Designing a minibinder against the bacterial toxin HigB-1

Target, HigB-1: MVIRSFKDRNTKQFFENEKIPRKIGWAFVNKIAKRKLDMLHYAKNLQDLKSPPSNWLERFKGDLKGYYSIRINNQWRIIFEWDIEPFNVKIIEYH

Starting binder: QEEDEDYDFTDEDLKLAAEYYYSKPKKLGSSYISESIKSFREVLPNISEENIKKFRKFLKELKAQ

Computed backbone of the complex, before any changes:
């Protein structure tokens, strides 16, 4: 498994078991979320995630220091840490 | 304009969106349906009018419950 771990159960169940969570704000963009998680799964290095540019690969400061993010849309991001492979992966709302 | 906004939404996707946006707090004196559509368009500014019509239909179904 190329994604080493998830930070929450909803993201884990969605990626591993295709379980779409109910009453979760990103559920309606689940196909985009799946495509972006697949990008994490297949990335050989962090720089692979700079493409496409709409990923807006960023490193967080403050409370999420040590995390990177790629965007699902204007409201939702995937956060993750990186050491050889992505880990502690979670879909979050972030403006 | 974001590339991901050409994504083909299913009826189930739009129903999930309707359930989420309809459940959110609304400003005093505003229509739940109107505010939900406004919020949806802000997240997906290039969404097709066909998908908006389906989203509105599902919002009306929730209101009728």

Every structure and binding effect described here is computed, and none has been measured.

Problem: Does Asp4→Glu, in the binder's N-terminal loop, confer improved recognition of the target?

Solution: No, predicted recognition worsens. In the starting design, our parent, Asp4 rests against target Ile32 and forms a salt bridge with target Arg35. Glutamate keeps the charge but adds a methylene group, and the candidate has no reliable placement on the target. Reach may therefore matter as well as charge. The parent stays.

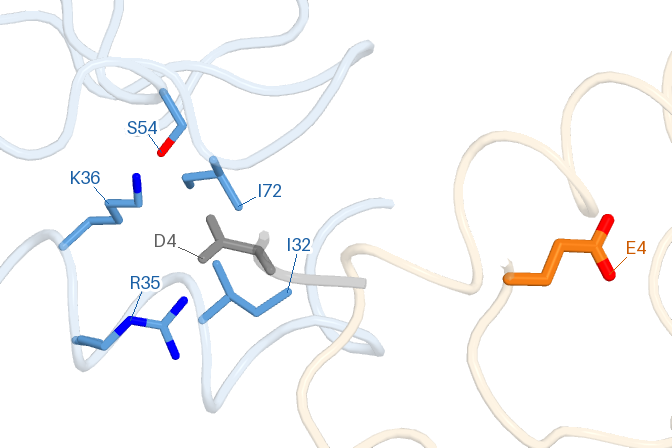
Asp4→Glu on the parent's pose, with the old side chain gray, the new one orange, and target residues, including Ile32 and Arg35, blue. Each close-up shows one of several predicted models, with close polar atoms joined by dashes; the text goes by what most predictions agree on, which may be fewer bonds.

Problem: Would a candidate with Glu2→Leu, in the same loop, outcompete the parent for the target?

Solution: Plausibly not; they look evenly matched in the prediction. Glu2 has no lasting contact with the target, so there seems little to lose by removing its charge, although the leucine candidate's binding position is uncertain. We keep Glu2.

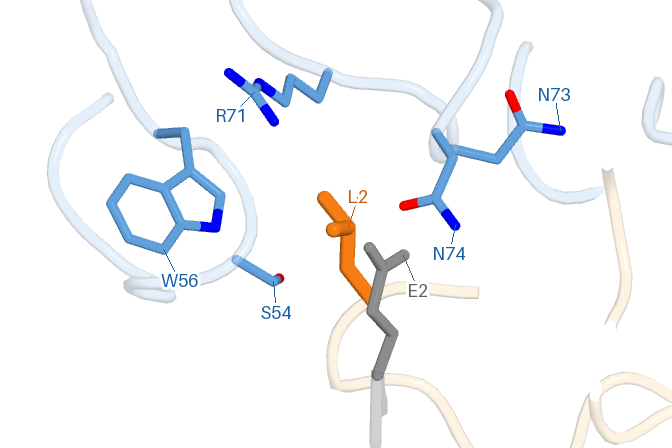
Glu2→Leu, shown with target residues including Trp56, Arg71 and Asn73.

Problem: Does a candidate with Ala17→Trp, in the binder's first helix, hold on to the target more tightly?

Solution: Seemingly not; its modelled grip loosens. The methyl group of Ala17 lies against target Phe28. With tryptophan, no convincing bound arrangement emerges, perhaps because its large ring system cannot fit where a methyl does. Ala17 stays.

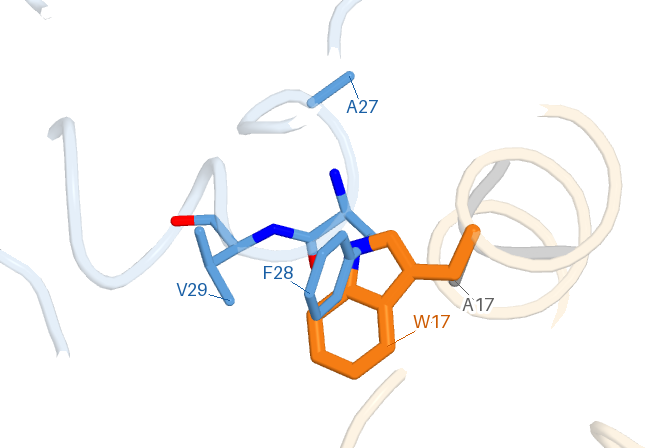
Ala17→Trp on the parent's pose, beside target Ala27, Phe28 and Val29.

Problem: Can you tell me whether Glu2→Asp damages the interface?

Solution: It does not; binding is expected to hold about level. This loop position keeps its negative charge on a shorter side chain, and neither residue engages the target steadily. With nothing gained, the parent is unchanged.

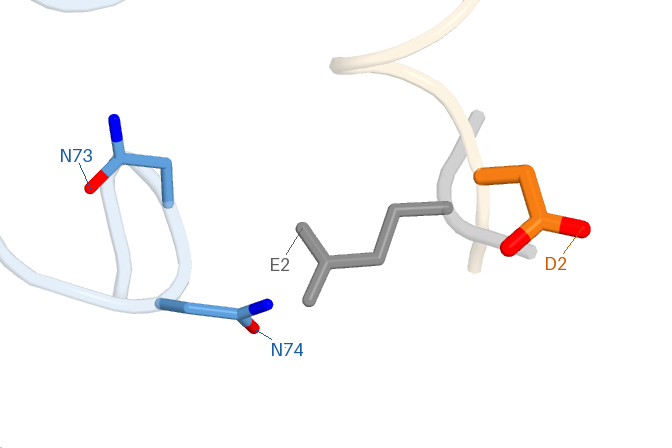
Glu2→Asp, shown with target Asn73 and Asn74.

Problem: Does Ala17→Asp improve recognition of the target?

Solution: No, recognition is predicted to worsen. A carboxylate replaces the methyl that meets target Phe28, and the binder can no longer be placed with confidence. Burying a charge against an aromatic ring is generally costly. Taken with the tryptophan result, this suggests a site for something both small and nonpolar, and we keep alanine.

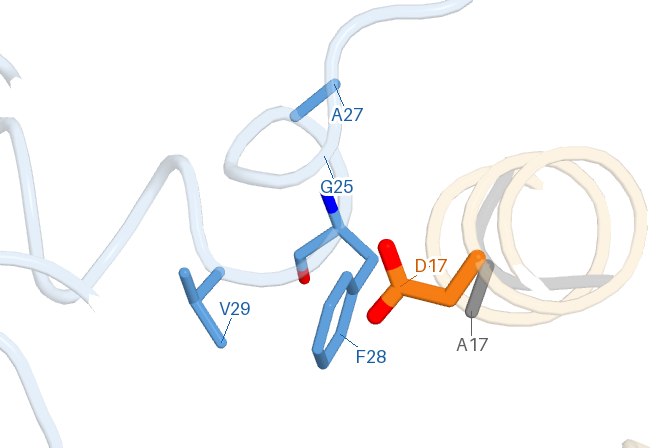
Ala17→Asp on the parent's pose, with target Gly25, Ala27, Phe28 and Val29.

Problem: Would a candidate with Asp13→Asn, in the first helix, outcompete the parent?

Solution: Yes, it is predicted to win by a wide margin. Asp13 hydrogen-bonds to target Asn30 and forms a salt bridge with target Lys31. Asn13 instead hydrogen-bonds to the backbone of target Ala27 and nestles against that residue and target Phe28. An amide can donate a hydrogen bond where a carboxylate cannot, which may explain the switch.

The whole binder also shifts. Its Asp6 gains contact with target Ile32 and a salt bridge to target Arg35, and its Asp8 forms a backbone-to-backbone hydrogen bond with target Phe28, while its Tyr7 lets go of target Lys31. The benefit may lie in this whole rearrangement. The candidate becomes the parent.

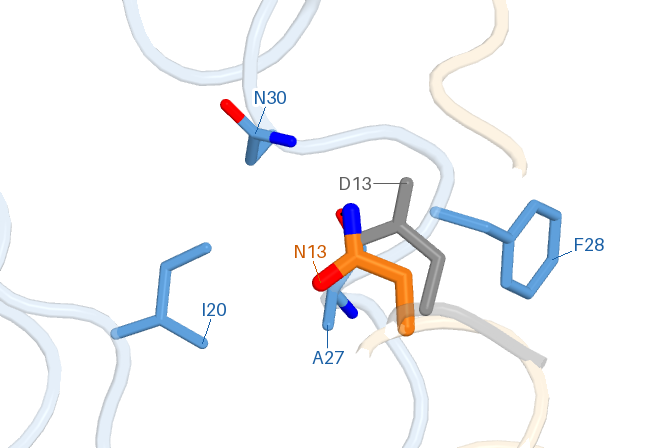
Asp13→Asn, with the old binder laid onto the candidate's pose near target Ile20, Ala27, Phe28 and Asn30.

Problem: Does a candidate with Lys24→Ala, late in the first helix, grip the target more tightly?

Solution: Seemingly not; its computed grip loosens greatly. Lys24 forms a salt bridge with target Glu93, whereas alanine finds no steady partner. Binder Tyr20 also loses its packing against Glu93, and binder Asn13 its bond to target Ala27. Binder Leu16 and Glu19 pick up target Arg22, apparently without making up the loss. The charge pair probably helps hold the helix in position, and Lys24 stays.

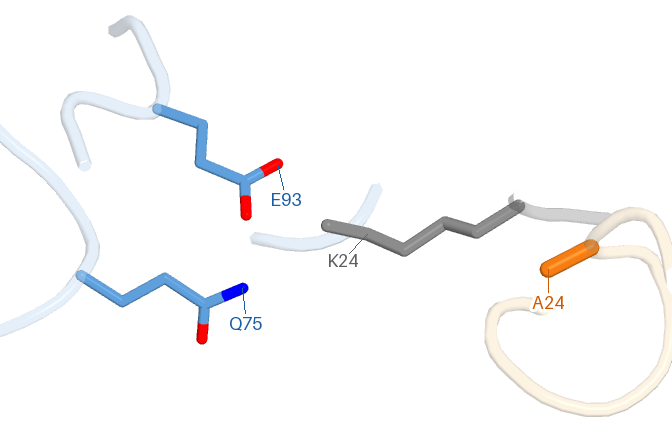
Lys24→Ala, shown with target Gln75 and Glu93.

Problem: Can you say whether Phe40→Leu, in the binder's second helix, harms the interface?

Solution: It does; predicted binding suffers badly. Both side chains touch target Phe28, so that contact alone does not explain the difference. Elsewhere, binder Tyr20 stops packing against target Glu93, while binder Leu16 gains target Ile20 and binder Glu19 gains target Arg22 and Lys23. Perhaps the smaller leucine lets the helices settle differently around Phe28. We keep Phe40.

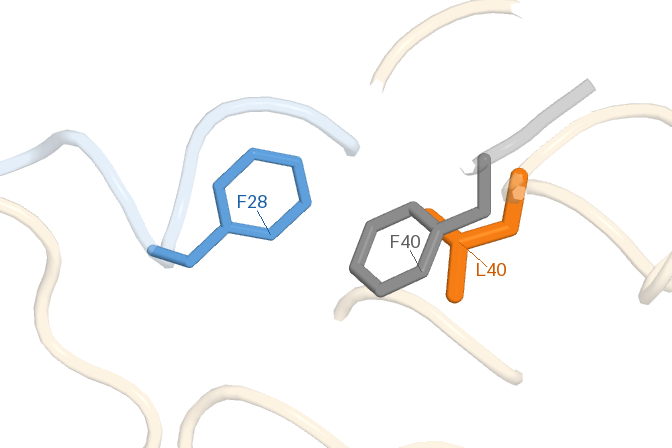
Phe40→Leu beside target Phe28.

Problem: Does Pro25→Phe, in the first helix, confer better recognition of the target?

Solution: Yes, modelled recognition improves. Neither residue makes a persistent contact with the target, so the interface offers no direct explanation. Proline lacks the backbone NH used in helical hydrogen bonding, and replacing it might steady the helix next to binder Lys24. The parent now carries both Asn13 and Phe25.

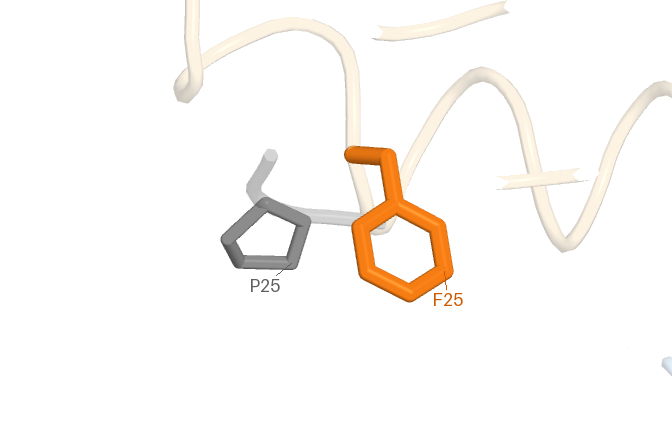
Pro25→Phe, with no target residue near enough to draw.

Problem: Would a candidate with Asp8→Tyr, in the N-terminal loop, outcompete the parent?

Solution: No, it is expected to lose heavily. Asp8 pairs its backbone with that of target Phe28, hydrogen-bonds to target Asn30 and lies against target Lys31. With tyrosine, the prediction settles on no clear binding mode. A bulky, neutral ring may suit this close approach to a lysine poorly. Asp8 stays.

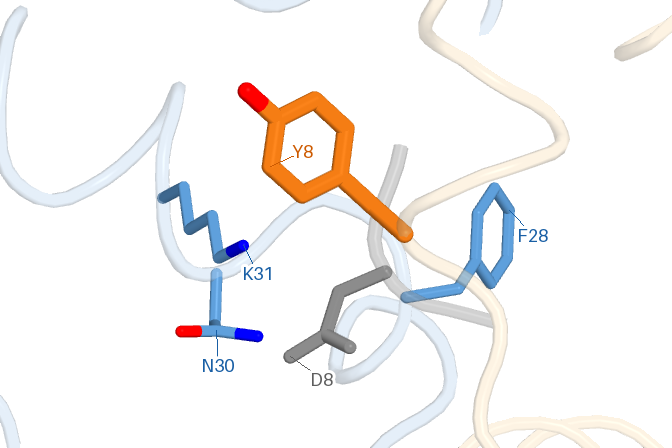
Asp8→Tyr on the parent's pose, with target Phe28, Asn30 and Lys31.

Problem: Does a candidate with Leu44→Phe, in the loop after the second helix, hold the target more tightly?

Solution: Seemingly not; its predicted hold is far weaker. Leu44 is one of the nonpolar binder residues gathered around target Phe28, and the phenylalanine candidate has no dependable docked position. A larger, more rigid side chain may crowd the space that the target's own ring needs. We keep leucine.

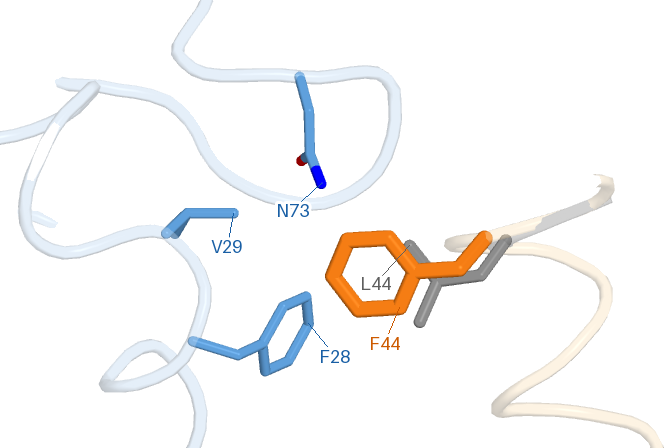
Leu44→Phe on the parent's pose, with target Phe28, Val29 and Asn73.

Problem: Would you be able to tell me whether Glu2→Lys damages the interface?

Solution: Yes, binding is predicted to suffer. Neither glutamate nor lysine stays in touch with the target here, so contacts do not account for it. Since leucine and aspartate make little difference in the starting design, the added positive charge may be the trouble, near a target surface rich in lysine and arginine. Glu2 stays.

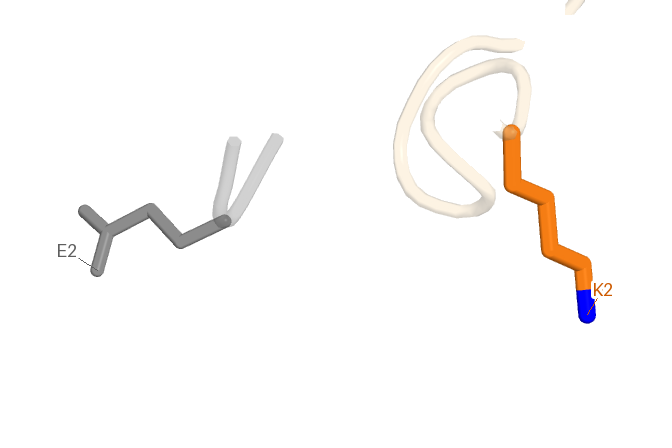
Glu2→Lys, with the old binder laid onto the candidate's pose and no target residue close enough to show.

Problem: Does Tyr7→Glu, in the N-terminal loop, improve recognition of the target?

Solution: No, computed recognition worsens sharply. In the parent, Tyr7 leans on target Val29 and Ile32 and hydrogen-bonds to target Asn73. The glutamate candidate cannot be positioned reliably. A shorter, charged side chain is presumably a poor substitute for a ring on that nonpolar patch, and we keep tyrosine.

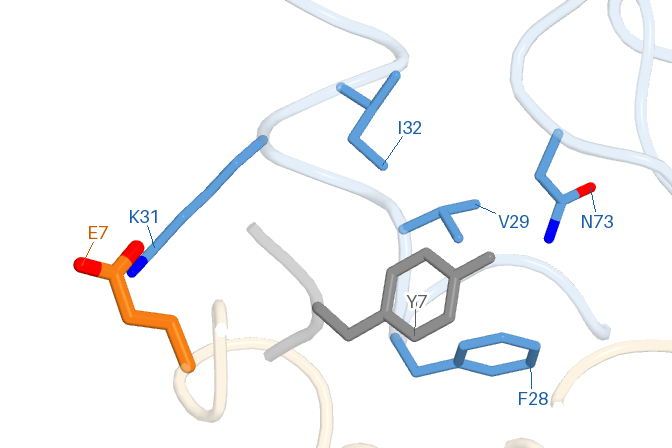
Tyr7→Glu on the parent's pose, with target residues including Val29, Ile32 and Asn73.

Problem: Would a candidate with Asn13→Asp outcompete the parent, now that Phe25 is present?

Solution: No, it is predicted to fall far behind. The reversion removes the amide at the position that bonds to the backbone of target Ala27, and leaves the binding geometry unresolved. The preference for asparagine thus holds with either proline or phenylalanine at binder position 25. Asn13 stays.

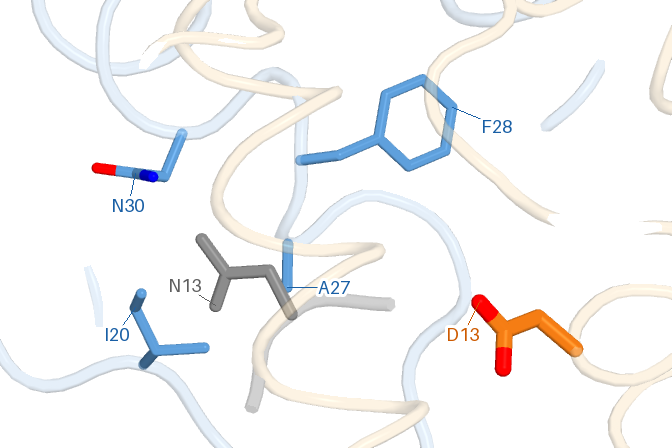
Asn13→Asp on the parent's pose, with target Ile20, Ala27, Phe28 and Asn30.

Problem: Does a candidate with Tyr21→Phe, in the first helix, hold on more tightly?

Solution: Seemingly not; its modelled grip is much looser. Tyr21 hydrogen-bonds to target Gln75. Phenylalanine keeps the ring but lacks the hydroxyl, and no trustworthy complex results. Because the hydroxyl is the only difference, that bond is probably important. We keep Tyr21.

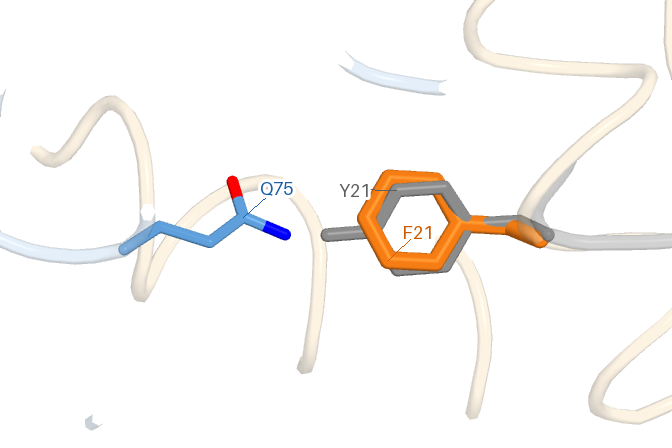
Tyr21→Phe on the parent's pose, beside target Gln75.

Problem: Can you tell me whether Asn13→Met damages the interface?

Solution: It does; binding is expected to suffer severely. Asn13 both touches target Ala27 and Phe28 and bonds to the Ala27 backbone, while the methionine candidate's placement is uncertain. Methionine offers nonpolar surface but no side-chain hydrogen-bond donor, suggesting that packing alone is not enough here. The parent stands.

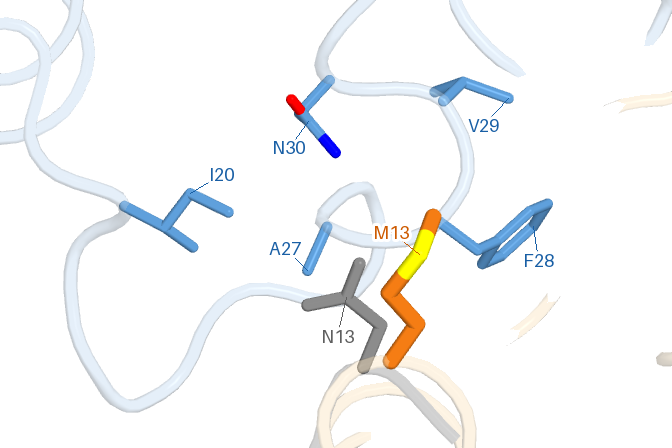
Asn13→Met on the parent's pose, with target residues including Ala27 and Phe28.

Problem: Does Asp8→Asn confer improved recognition of the target?

Solution: No, predicted recognition worsens. Asn8 retains the backbone bond to target Phe28, the hydrogen bond to target Asn30 and the contact with target Lys31, so no lost contact explains it. Asparagine, like tyrosine, removes a negative charge beside Lys31, which points to electrostatic attraction as part of the aspartate's contribution. Asp8 stays.

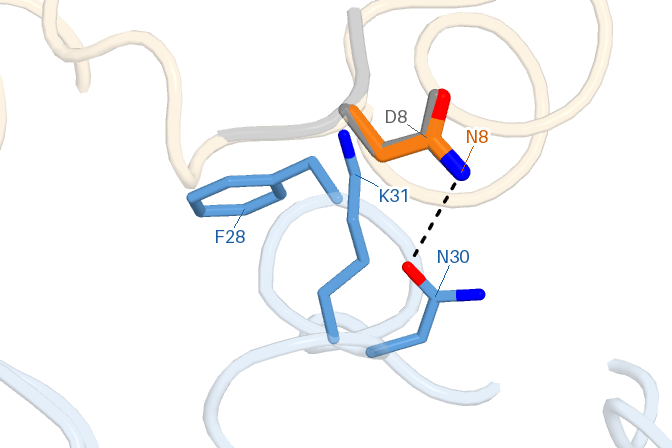
Asp8→Asn, shown with target Phe28, Asn30 and Lys31.

Problem: Would a candidate with Tyr7→Phe outcompete the parent for the target?

Solution: No, in the prediction it loses by a long way. Phenylalanine could in principle still cover target Val29 and Ile32, but it has no hydroxyl to offer target Asn73, and where this candidate sits is unclear. Together with the glutamate result, this implies that the position needs ring and hydroxyl alike. We keep Tyr7.

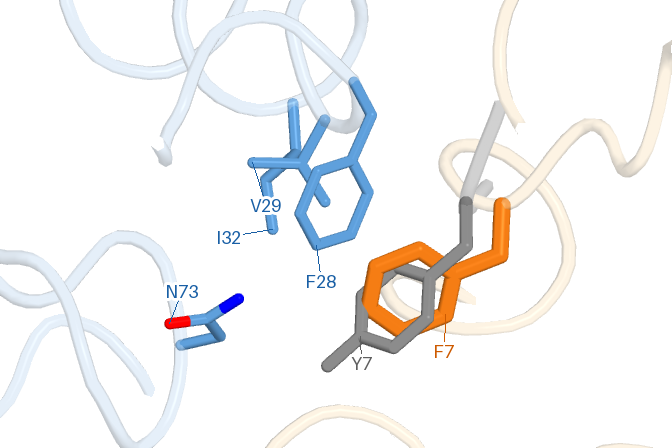
Tyr7→Phe, shown with target Phe28, Val29, Ile32 and Asn73.

Problem: Does a candidate with Asn13→Gln hold on to the target more tightly?

Solution: Seemingly not; its computed grip weakens greatly. Glutamine has an amide too, but carries it one methylene farther out, and no well-defined complex emerges. With the aspartate and methionine results, this suggests that the bond to the backbone of target Ala27 needs a donor at asparagine's length. Asn13 stays.

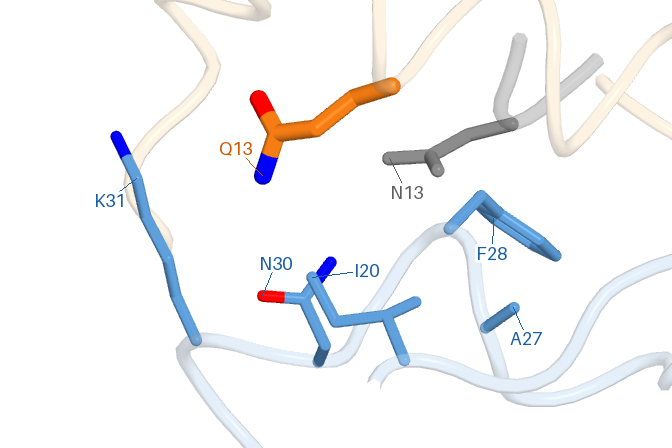
Asn13→Gln, shown with target residues including Ala27, Phe28 and Asn30.

The best design overall carries Asp13→Asn and Pro25→Phe. It is predicted to bind far better than the starting design, and its interface is modelled with confidence.

Final binder: QEEDEDYDFTDENLKLAAEYYYSKFKKLGSSYISESIKSFREVLPNISEENIKKFRKFLKELKAQ

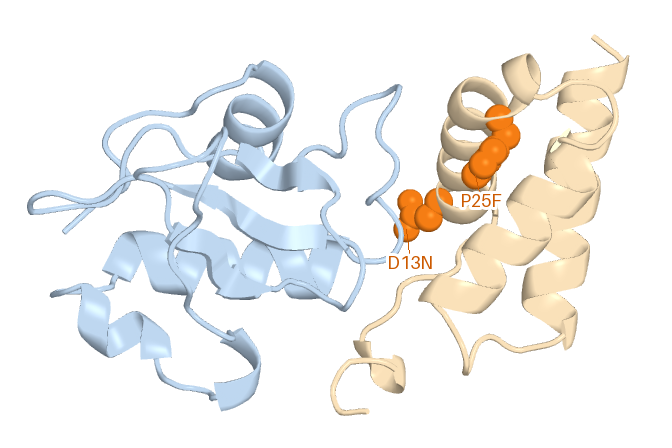
The whole final complex, with the target pale blue, the binder pale orange, and the side chains that differ from the start, Asn13 and Phe25, as orange spheres.

So what does HigB-1 want from a binder? The predictions favor a closely fitted nonpolar surround for target Phe28, supplied by binder Phe9, Ala17, Phe40 and Leu44. Among the residues tried, they prefer a small one at 17, an aromatic one at 40 and an aliphatic one at 44.

Around that center, they favor precisely placed polar groups on the binder: a short amide at 13 for the backbone of target Ala27, an acid at 8 beside target Lys31, a positive charge at 24 for target Glu93, and tyrosines at 7 and 21 for target Asn73 and Gln75, respectively. Binder Asp6, Leu16, Tyr20 and Val43 also meet the target, although, like Phe9, they are untested by mutation. Away from the contacts, phenylalanine is preferred to proline at 25.

The predictions argue against bulk or an acid at binder position 17, a lysine at 2, and stripping the hydroxyl from Tyr7 or Tyr21. They also caution against assuming that a similar side chain is a safe one, since a single hydroxyl or methylene can make a large difference to modelled binding at this site.